The target is an ECF-subfamily RNA polymerase sigma-70 factor from Hyphomicrobiales.

Target sequence: MSAKIVRLLESFLQMKPQLLAVTRQRRVDRSLADDLIQESWVKVQTAVSDQNIENLAGYVHRTLSNTTLDHLRREKRRREIDAEVQDILSEGTYDISPERAVMAREMLEVVTEALNAMPERSRRIFLMNRIDGLSHRKIAALEGISEEAVYYHIRRVLERLATARAELEW

Starting binder: DDDDDDDDDDEAEFSRALSHGKFVLFAFGPDGSDETVRQLLRPVYDYVAYVARESGISRERFREEVRELFREFFERRRRLR

The predicted pose of the binder on its target:
Amino acid sequence: MSAKIVRLLESFLQMKPQLLAVTRQRRVDRSLADDLIQESWVKVQTAVSDQNIENLAGYVHRTLSNTTLDHLRREKRRREIDAEVQDILSEGTYDISPERAVMAREMLEVVTEALNAMPERSRRIFLMNRIDGLSHRKIAALEGISEEAVYYHIRRVLERLATARAELEW
Amino acid sequence: DDDDDDDDDDEAEFSRALSHGKFVLFAFGPDGSDETVRQLLRPVYDYVAYVARESGISRERFREEVRELFREFFERRRRLR
């Protein structure tokens, strides 16, 4: 057991310069490269525990390459989102007329009142899904009901909120 | 100094406005069309901006909180695709 892990760690240390070269090839900075190499090594340790890997060096390089590419894709997407948000914010008028403020407040209040009129369980399930971001499966476990019942609760709330939205003529 | 209790009420009012805006955005927007999203972002921005101004929240703080709200929203929207 610890002899196997010691050998894996020794292999990692011997491979680290090569792994840094892979990350440099993709233009990542050194701090990020160290993090990606560590993440990749954790994945390799897990895989080695579960199965025999005949070409460990090849597997480590492939795992690092995939991990690095996934991170770069996520980072590109994050920058695109940040640019879109910055464009919205740079439109940047603080000349909010009292009329616009009242209309915006009324919109939010109508939606909140519609949600508050729903049965407590449906409201709770909806908020877990929409605000907390919990999956239907996790909500079903927490509430002690089927995933189908979770879906039904959420659909009922969405239908009520859609009616409330239509009243505001969005 | 004299505004410590008022500052707590102002913080609560601003926090509620942010939560309110988040609730509306996340209830309708992640699944919505691009047009629906644009129709939601501006009223939410306007409402939160109005409450921030009335509550004495600094412009810089307001912009950072709304930036994070919109960033979180677009991240959620992307994950649904």
């Amino acid at each position: 057991m610890s002899a196997k892990i010691v050998r894996l760690l020794e292999s990692f240390l011997q491979m680290k310069p090569q792994l840094l070269a892979v990350t440099r090839q993709r233009r990542v900075d050194r701090s990020l490269a160290d993090d990606l190499i560590q993440e990749s090594w954790v994945k390799v340790q897990t895989a080695v525990s579960d199965q025999n890997i005949e070409n460990l060096a090849g597997y480590v390089h492939r795992t690092l390459s995939n991990t690095t590419l996934d991170h770069l894709r996520r980072e590109k997407r994050r920058r695109e989102i940040d640019a879109e948000v910055q464009d919205i914010l740079s439109e940047g008028t603080y000349d909010i007329s009292p009329e616009r403020a009242v209309m915006a407040r009324e919109m939010l209040e109508v939606v909140t009142e519609a949600l508050n009129a729903m049965p407590e369980r449906s409201r709770r399930i909806f908020l877990m899904n929409r605000i907390d971001g919990l999956s239907h499966r996790k909500i079903a476990a927490l509430e002690g009901i089927s995933e189908e019942a979770v879906y039904y609760h959420i659909r009922r709330v969405l239908e009520r909120l859609a009616t409330a939205r239509a009243e505001l003529e969005w | 100094d004299d505004d410590d209790d008022d500052d707590d009420d102002d913080e609560a009012e601003f926090s509620r406005a942010l939560s309110h805006g988040k609730f509306v955005l996340f209830a309708f927007g992640p699944d919505g069309s691009d047009e629906t999203v644009r129709q939601l972002l501006r009223p939410v921005y306007d409402y939160v901006a109005y409450v921030a101004r009335e509550s004495g929240i600094s412009r810089e703080r307001f912009r950072e909180e709304v930036r994070e709200l919109f960033r979180e929203f677009f991240e959620r929207r992307r994950r649904l695709r």

All structures and binding outcomes here are computed predictions, and none has been measured in an experiment.

The first step makes three substitutions in the binder's third helix: F to W at position 74, E to P at 75 and R to A at 76. F74 rests on target I81, E84, V85 and I88, E75 grazes I81, and R76 hydrogen-bonds to the backbone of target R130. Computed binding goes down, and the variant cannot be placed reliably. Proline may disrupt the helix, though the other substitutions could also contribute.

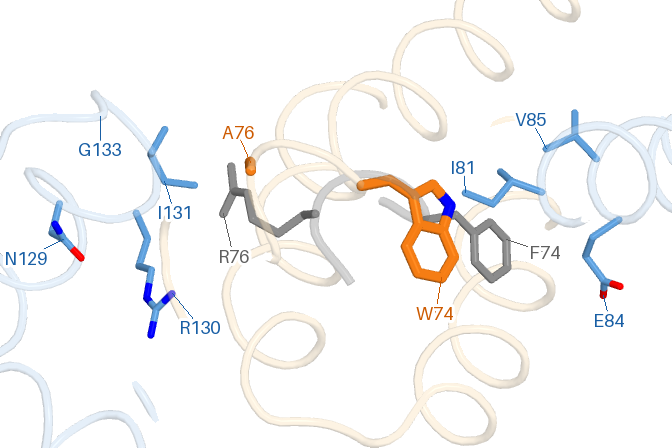
Binder F to W at 74 and R to A at 76 near target I81, V85 and R130, with old side chains gray, new ones orange and target residues blue. These views use one predicted model apiece and draw its polar contacts as dashes; the discussion ignores those that don't recur across predictions.

Next comes Y to R at position 45, in the second helix, where the tyrosine lies against target L89. The substitution is predicted to be tolerated, without gain. R45 keeps that contact, reaches target I88 and forms a salt bridge with E91. Slightly looser packing in the binder's first helix may offset these additions.

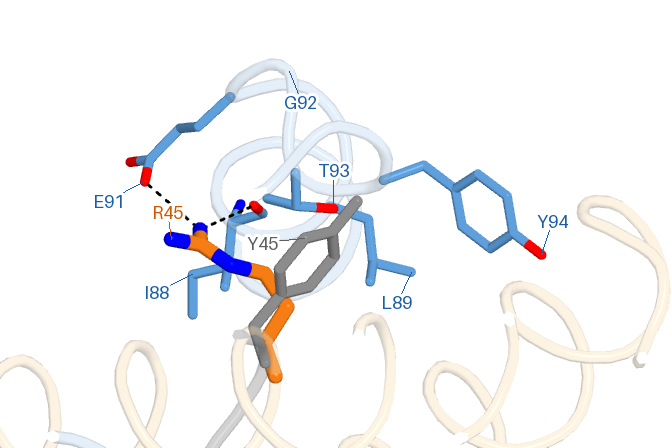
Y to R at 45, beside target I88, L89 and E91.

Binder F74, which spans target I81 to I88, is now changed alone, F to L. Computed binding holds steady. Leucine retains only I81 and E84, suggesting that the ring's longer reach is dispensable here.

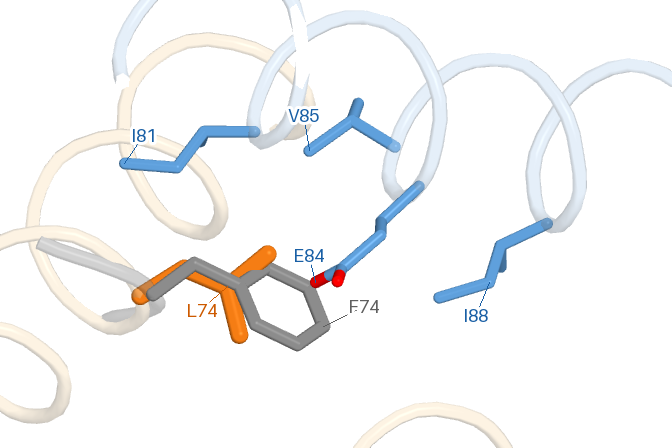
F to L at 74, with target I81, E84, V85 and I88.

The following step combines F to N at position 23, Y to W at 45 and R to L at 67. F23 sits among target V111, T112, L115 and L127, Y45 touches L89, and R67 lies across V85 and L89. The modelled interface is about as good as before. W45 keeps target L89 and L67 keeps V85, while N23 only brushes I131. The contacts do not explain why losing so much hydrophobic packing costs so little.

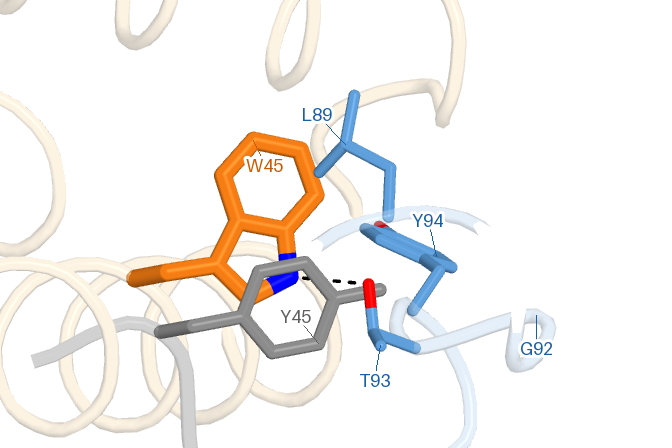
Y to W at 45, near target L89 and Y94.

E to D at position 75 shortens a binder side chain that scarcely reaches target I81. Predicted binding is unchanged. D75 has the same charge and only skims target R77 and I81, so probably little is at stake.

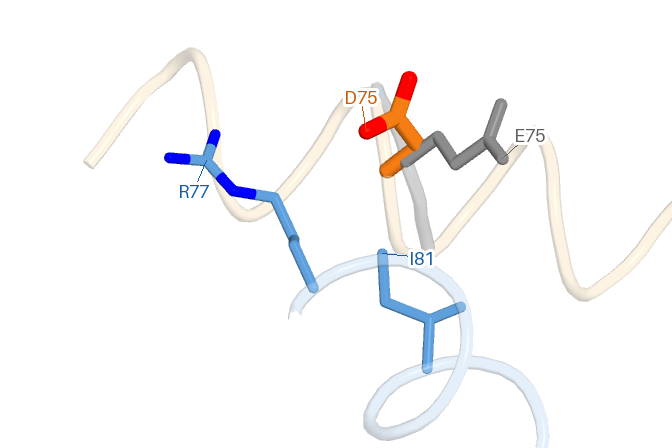
E to D at 75, near target R77 and I81.

Then come R to E at position 42, R to N at 59 and F to H at 74. R42 pairs with target E91, R59 leans on Y94, and F74 covers the patch around I81. The combination is predicted to destabilize the complex, and no dependable binding mode emerges. Placing an acid near target E91 and a more polar ring on hydrophobic surface could both hurt.

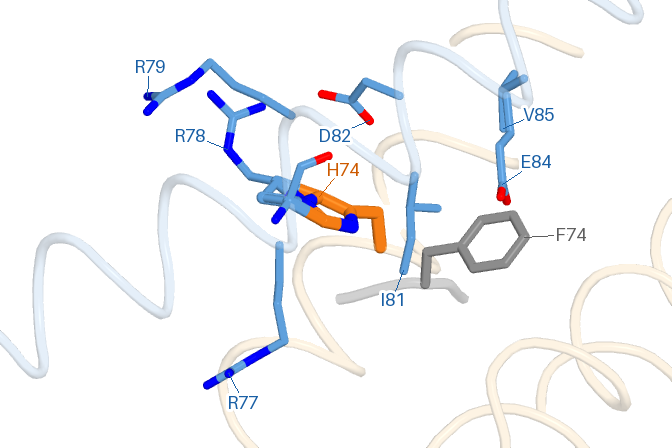
F to H at 74, with target I81, E84 and V85.

Another step takes F to K at position 62, F to E at 70 and R to I at 71. F62 contacts target Y94, F70 covers V85 and I88, and R71 forms a salt bridge with D82. Computed binding falls steeply, leaving the binder's placement uncertain. A likely cause is the cost of burying charges where hydrophobic rings used to sit.

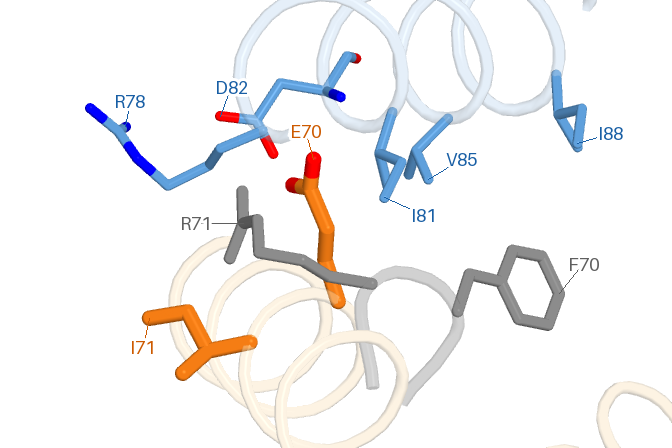
F to E at 70 and R to I at 71, overlaid on the earlier design's pose near target D82, V85 and I88.

In the first helix, F to R at position 26 replaces a ring lying against target R130 and I131. The change is predicted to be neutral. R26 still touches I131 and hydrogen-bonds to the backbone of both target residues, perhaps making up for the lost ring.

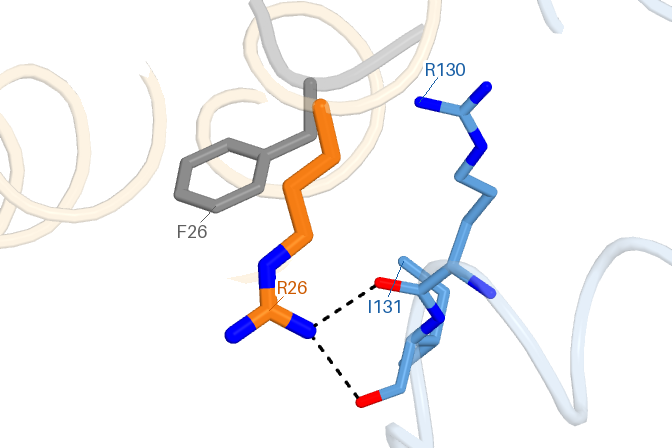
F to R at 26, beside target R130 and I131.

The starting binder, still the best design so far, now receives P to A at position 43, R to Q at 59 and F to L at 70. P43 faces target A104 and M107, R59 touches Y94, and F70 covers V85 and I88. The modelled interface improves, and all three substitutions are kept. Each new residue retains its predecessor's partners, and binder R53 gains contact with target D95. Alanine may make the second helix more regular, or leucine may fit better, but their effects are not separated.

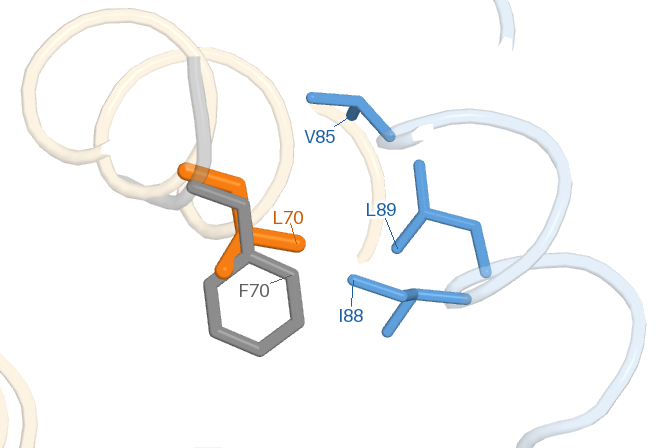
F to L at 70, against target V85, I88 and L89.

Q to R at position 59 restores the original residue where glutamine touches target Y94. Computed binding barely moves, and Q59 stays. Arginine meets the same ring, so the previous gain probably owes more to position 43 or 70.

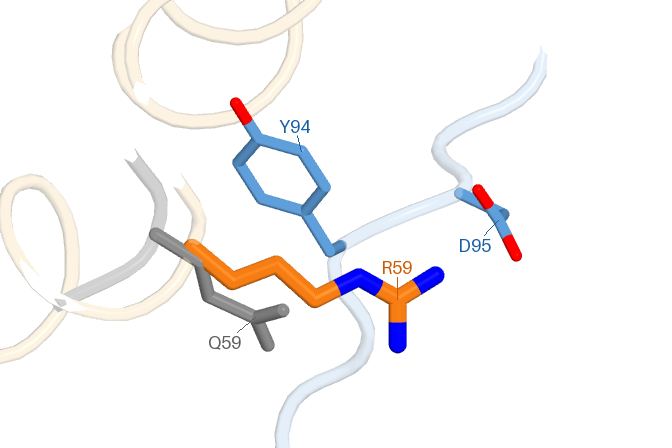
Q to R at 59, near target Y94 and D95.

The next substitutions are K to Y at position 22, Y to N at 45 and Y to L at 47. K22 has no lasting contact, Y45 now lies on target G92 and T93, and Y47 on R105 and L108. Together they are predicted to be severely damaging. Y22 remains unengaged and L47 keeps its partners, but N45 hardly reaches the target, and binder A52 and R53 lose contacts with target Y94. A weaker hold on that target loop may explain the drop.

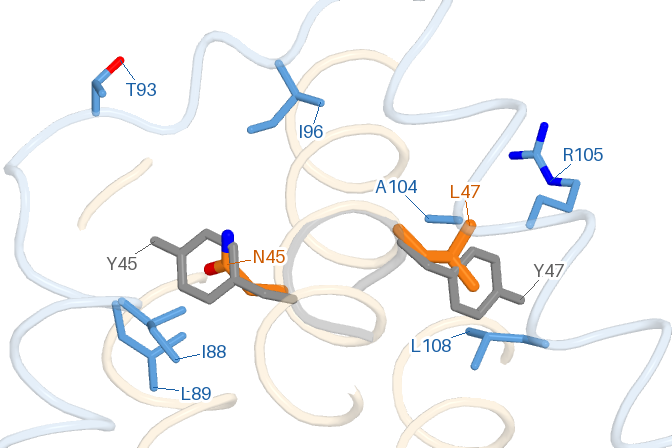
Y to N at 45 and Y to L at 47, with target L89, T93, R105 and L108.

A to I at position 27 enlarges a first-helix residue that touches target F126. Computed binding goes up, and this becomes the best design so far. I27 keeps F126 and adds target I131 and L161. The branched side chain apparently fills hydrophobic space that alanine left empty.

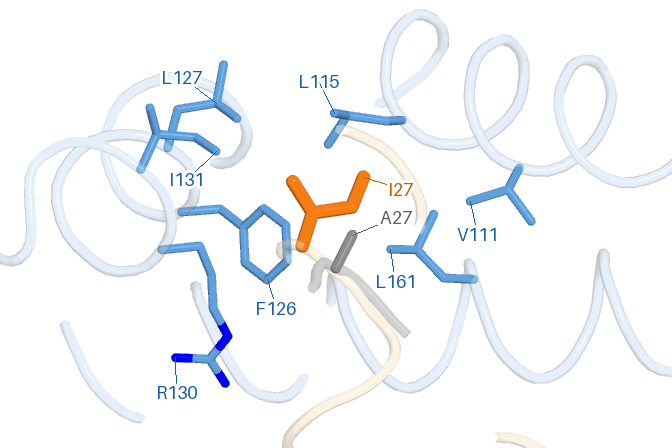
A to I at 27, among target F126, I131 and L161.

That design is given F to M at position 28, R to N at 53 and R to L at 71. F28 contacts target V111, L161, A162 and R165. R53 pairs with target D95 and holds Y94, while R71 touches I81 and pairs with D82. The set is predicted to stabilize the complex and is carried forward. M28 keeps target V111 and L161, N53 preserves the backbone hydrogen bond to Y94, and L71 settles against D82 and V85. The lost salt bridges seem expendable, and a better fit may outweigh them, though no single substitution can be credited.

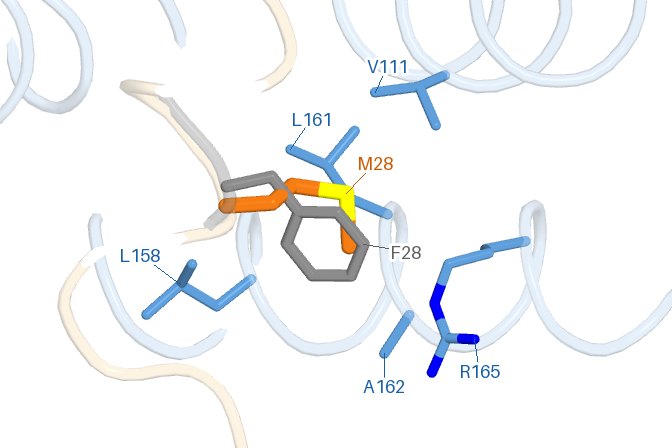
F to M at 28, with target V111, L161 and R165.

Arginine is then introduced three times: F to R at position 26, Q to R at 39 and Y to R at 45. F26 by now only grazes target R130, Q39 hydrogen-bonds to R165, and Y45 holds G92 and T93. The modelled interface deteriorates. R26 touches target I131, R39 moves to W170, and R45 pairs with E91 but approaches R100. Binder D31 also loses its salt bridge to target R130. R26 and R45 were each tolerated in the starting binder, so R39, the accumulated positive charge or the changed surroundings may be responsible.

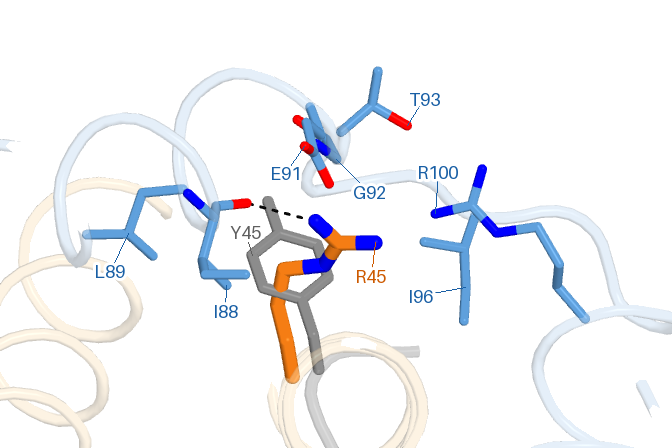
Y to R at 45, near target I88, E91 and R100.

A further step brings D to Q at position 31, T to Y at 36 and F to N at 74. D31 pairs with target R130, T36 hydrogen-bonds to R165, and F74 covers I81, E84, V85 and I88. Computed binding drops sharply. Q31 loses the salt bridge, Y36 lies on target M107 and R165 without the hydrogen bond, and N74 retains only I81. These losses at separate sites plausibly add up.

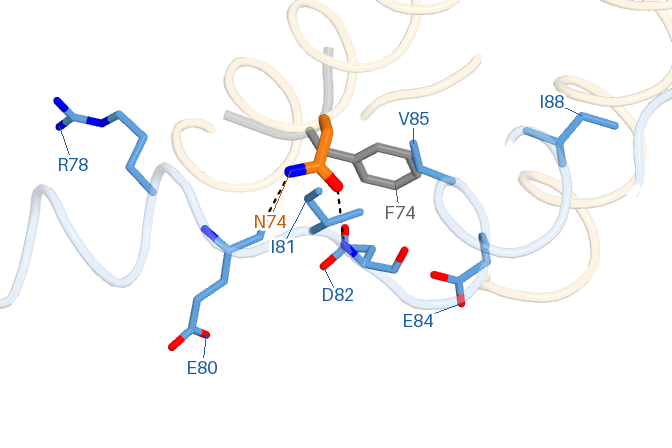
F to N at 74, with target I81, V85 and I88.

Next are A to G at position 43, F to M at 74 and E to R at 75. A43 sits against target A104 and M107, while F74 and E75 share I81. The result is predicted to be damaging. G43 nearly loses contact, M74 keeps only target I81, and R75 makes no lasting contact. Since leucine was tolerated at 74, reduced packing there may not be the whole cause, and glycine may loosen the second helix.

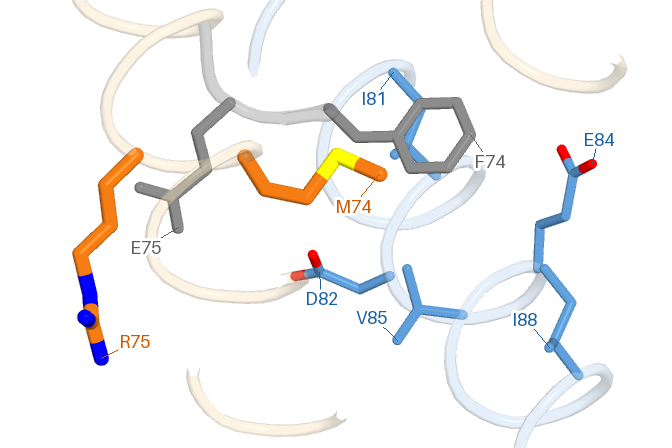
F to M at 74 and E to R at 75, near target I81 and E84.

F to G at position 23 is combined with R to M at 42 and Q to Y at 59. F23 lies among target L115, L127 and I131, R42 now touches W170, and Q59 meets Y94. The modelled interface deteriorates greatly. M42 shifts to target I88 and E91, and Y59 stays on Y94. G23 is barely in contact, and binder H20 and I27 also lose packing. Asparagine was tolerated at 23 in an earlier combination, so glycine's flexibility may matter beyond the missing ring.

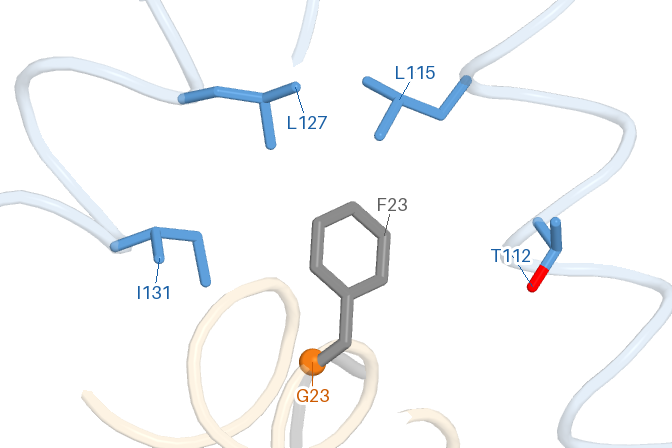
F to G at 23, with target L115, L127 and I131.

Q to M at position 59 again varies the binder residue beside target Y94. Computed binding stays level, and the substitution is not adopted. Methionine touches the ring as glutamine and arginine do, suggesting that several long, flexible side chains serve equally well.

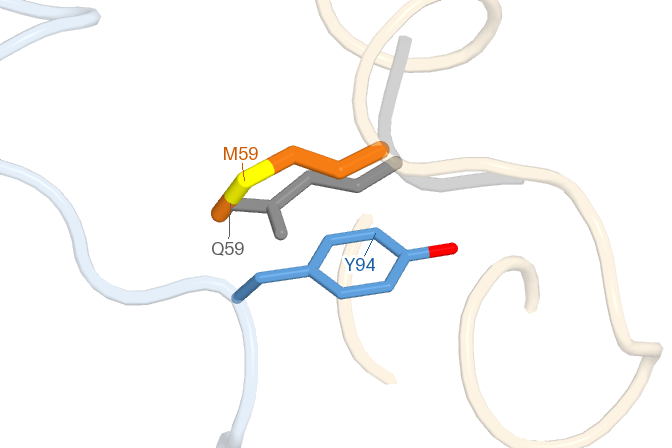
Q to M at 59, beside target Y94.

The best design overall carries I27, M28, A43, N53, Q59, L70 and L71. Its modelled interface is confident, and its predicted binding is far better than that of the starting binder.

Final binder: DDDDDDDDDDEAEFSRALSHGKFVLFIMGPDGSDETVRQLLRAVYDYVAYVANESGISQERFREEVRELLLEFFERRRRLR

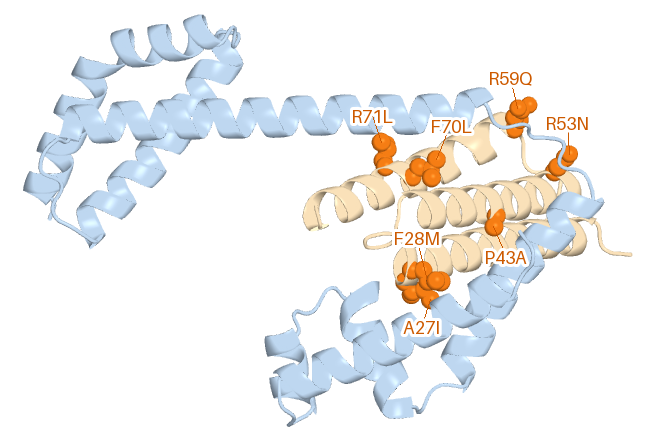
The final complex, with the target pale blue, the binder pale orange and side chains that differ from the start as orange spheres.

The predictions favor a binder that fills this target's hydrophobic patches with well-fitting side chains. The clearest case is isoleucine at binder position 27, against target F126, I131 and L161, with F23, V24 and M28 covering neighboring surface. In the second helix, the favored design places a small alanine at 43 against target A104 and M107. Binder Y45, A52, N53 and F62 hold the target loop around Y94, while position 59 accepts several long side chains. Along target I81 to L89, the favored residues are leucines at binder 70 and 71 and phenylalanine at 74, where leucine is also tolerated.

Among polar contacts, the favored design retains binder D31 with target R130, D46 with R100, and T36 and Q39 with R165, whereas an added salt bridge to E91 brings no predicted gain. The patterns to avoid, all inferred from combined substitutions, are proline or glycine within the helices, charges at binder 62 and 70, small polar residues at 45 and 74, and several added arginines at once.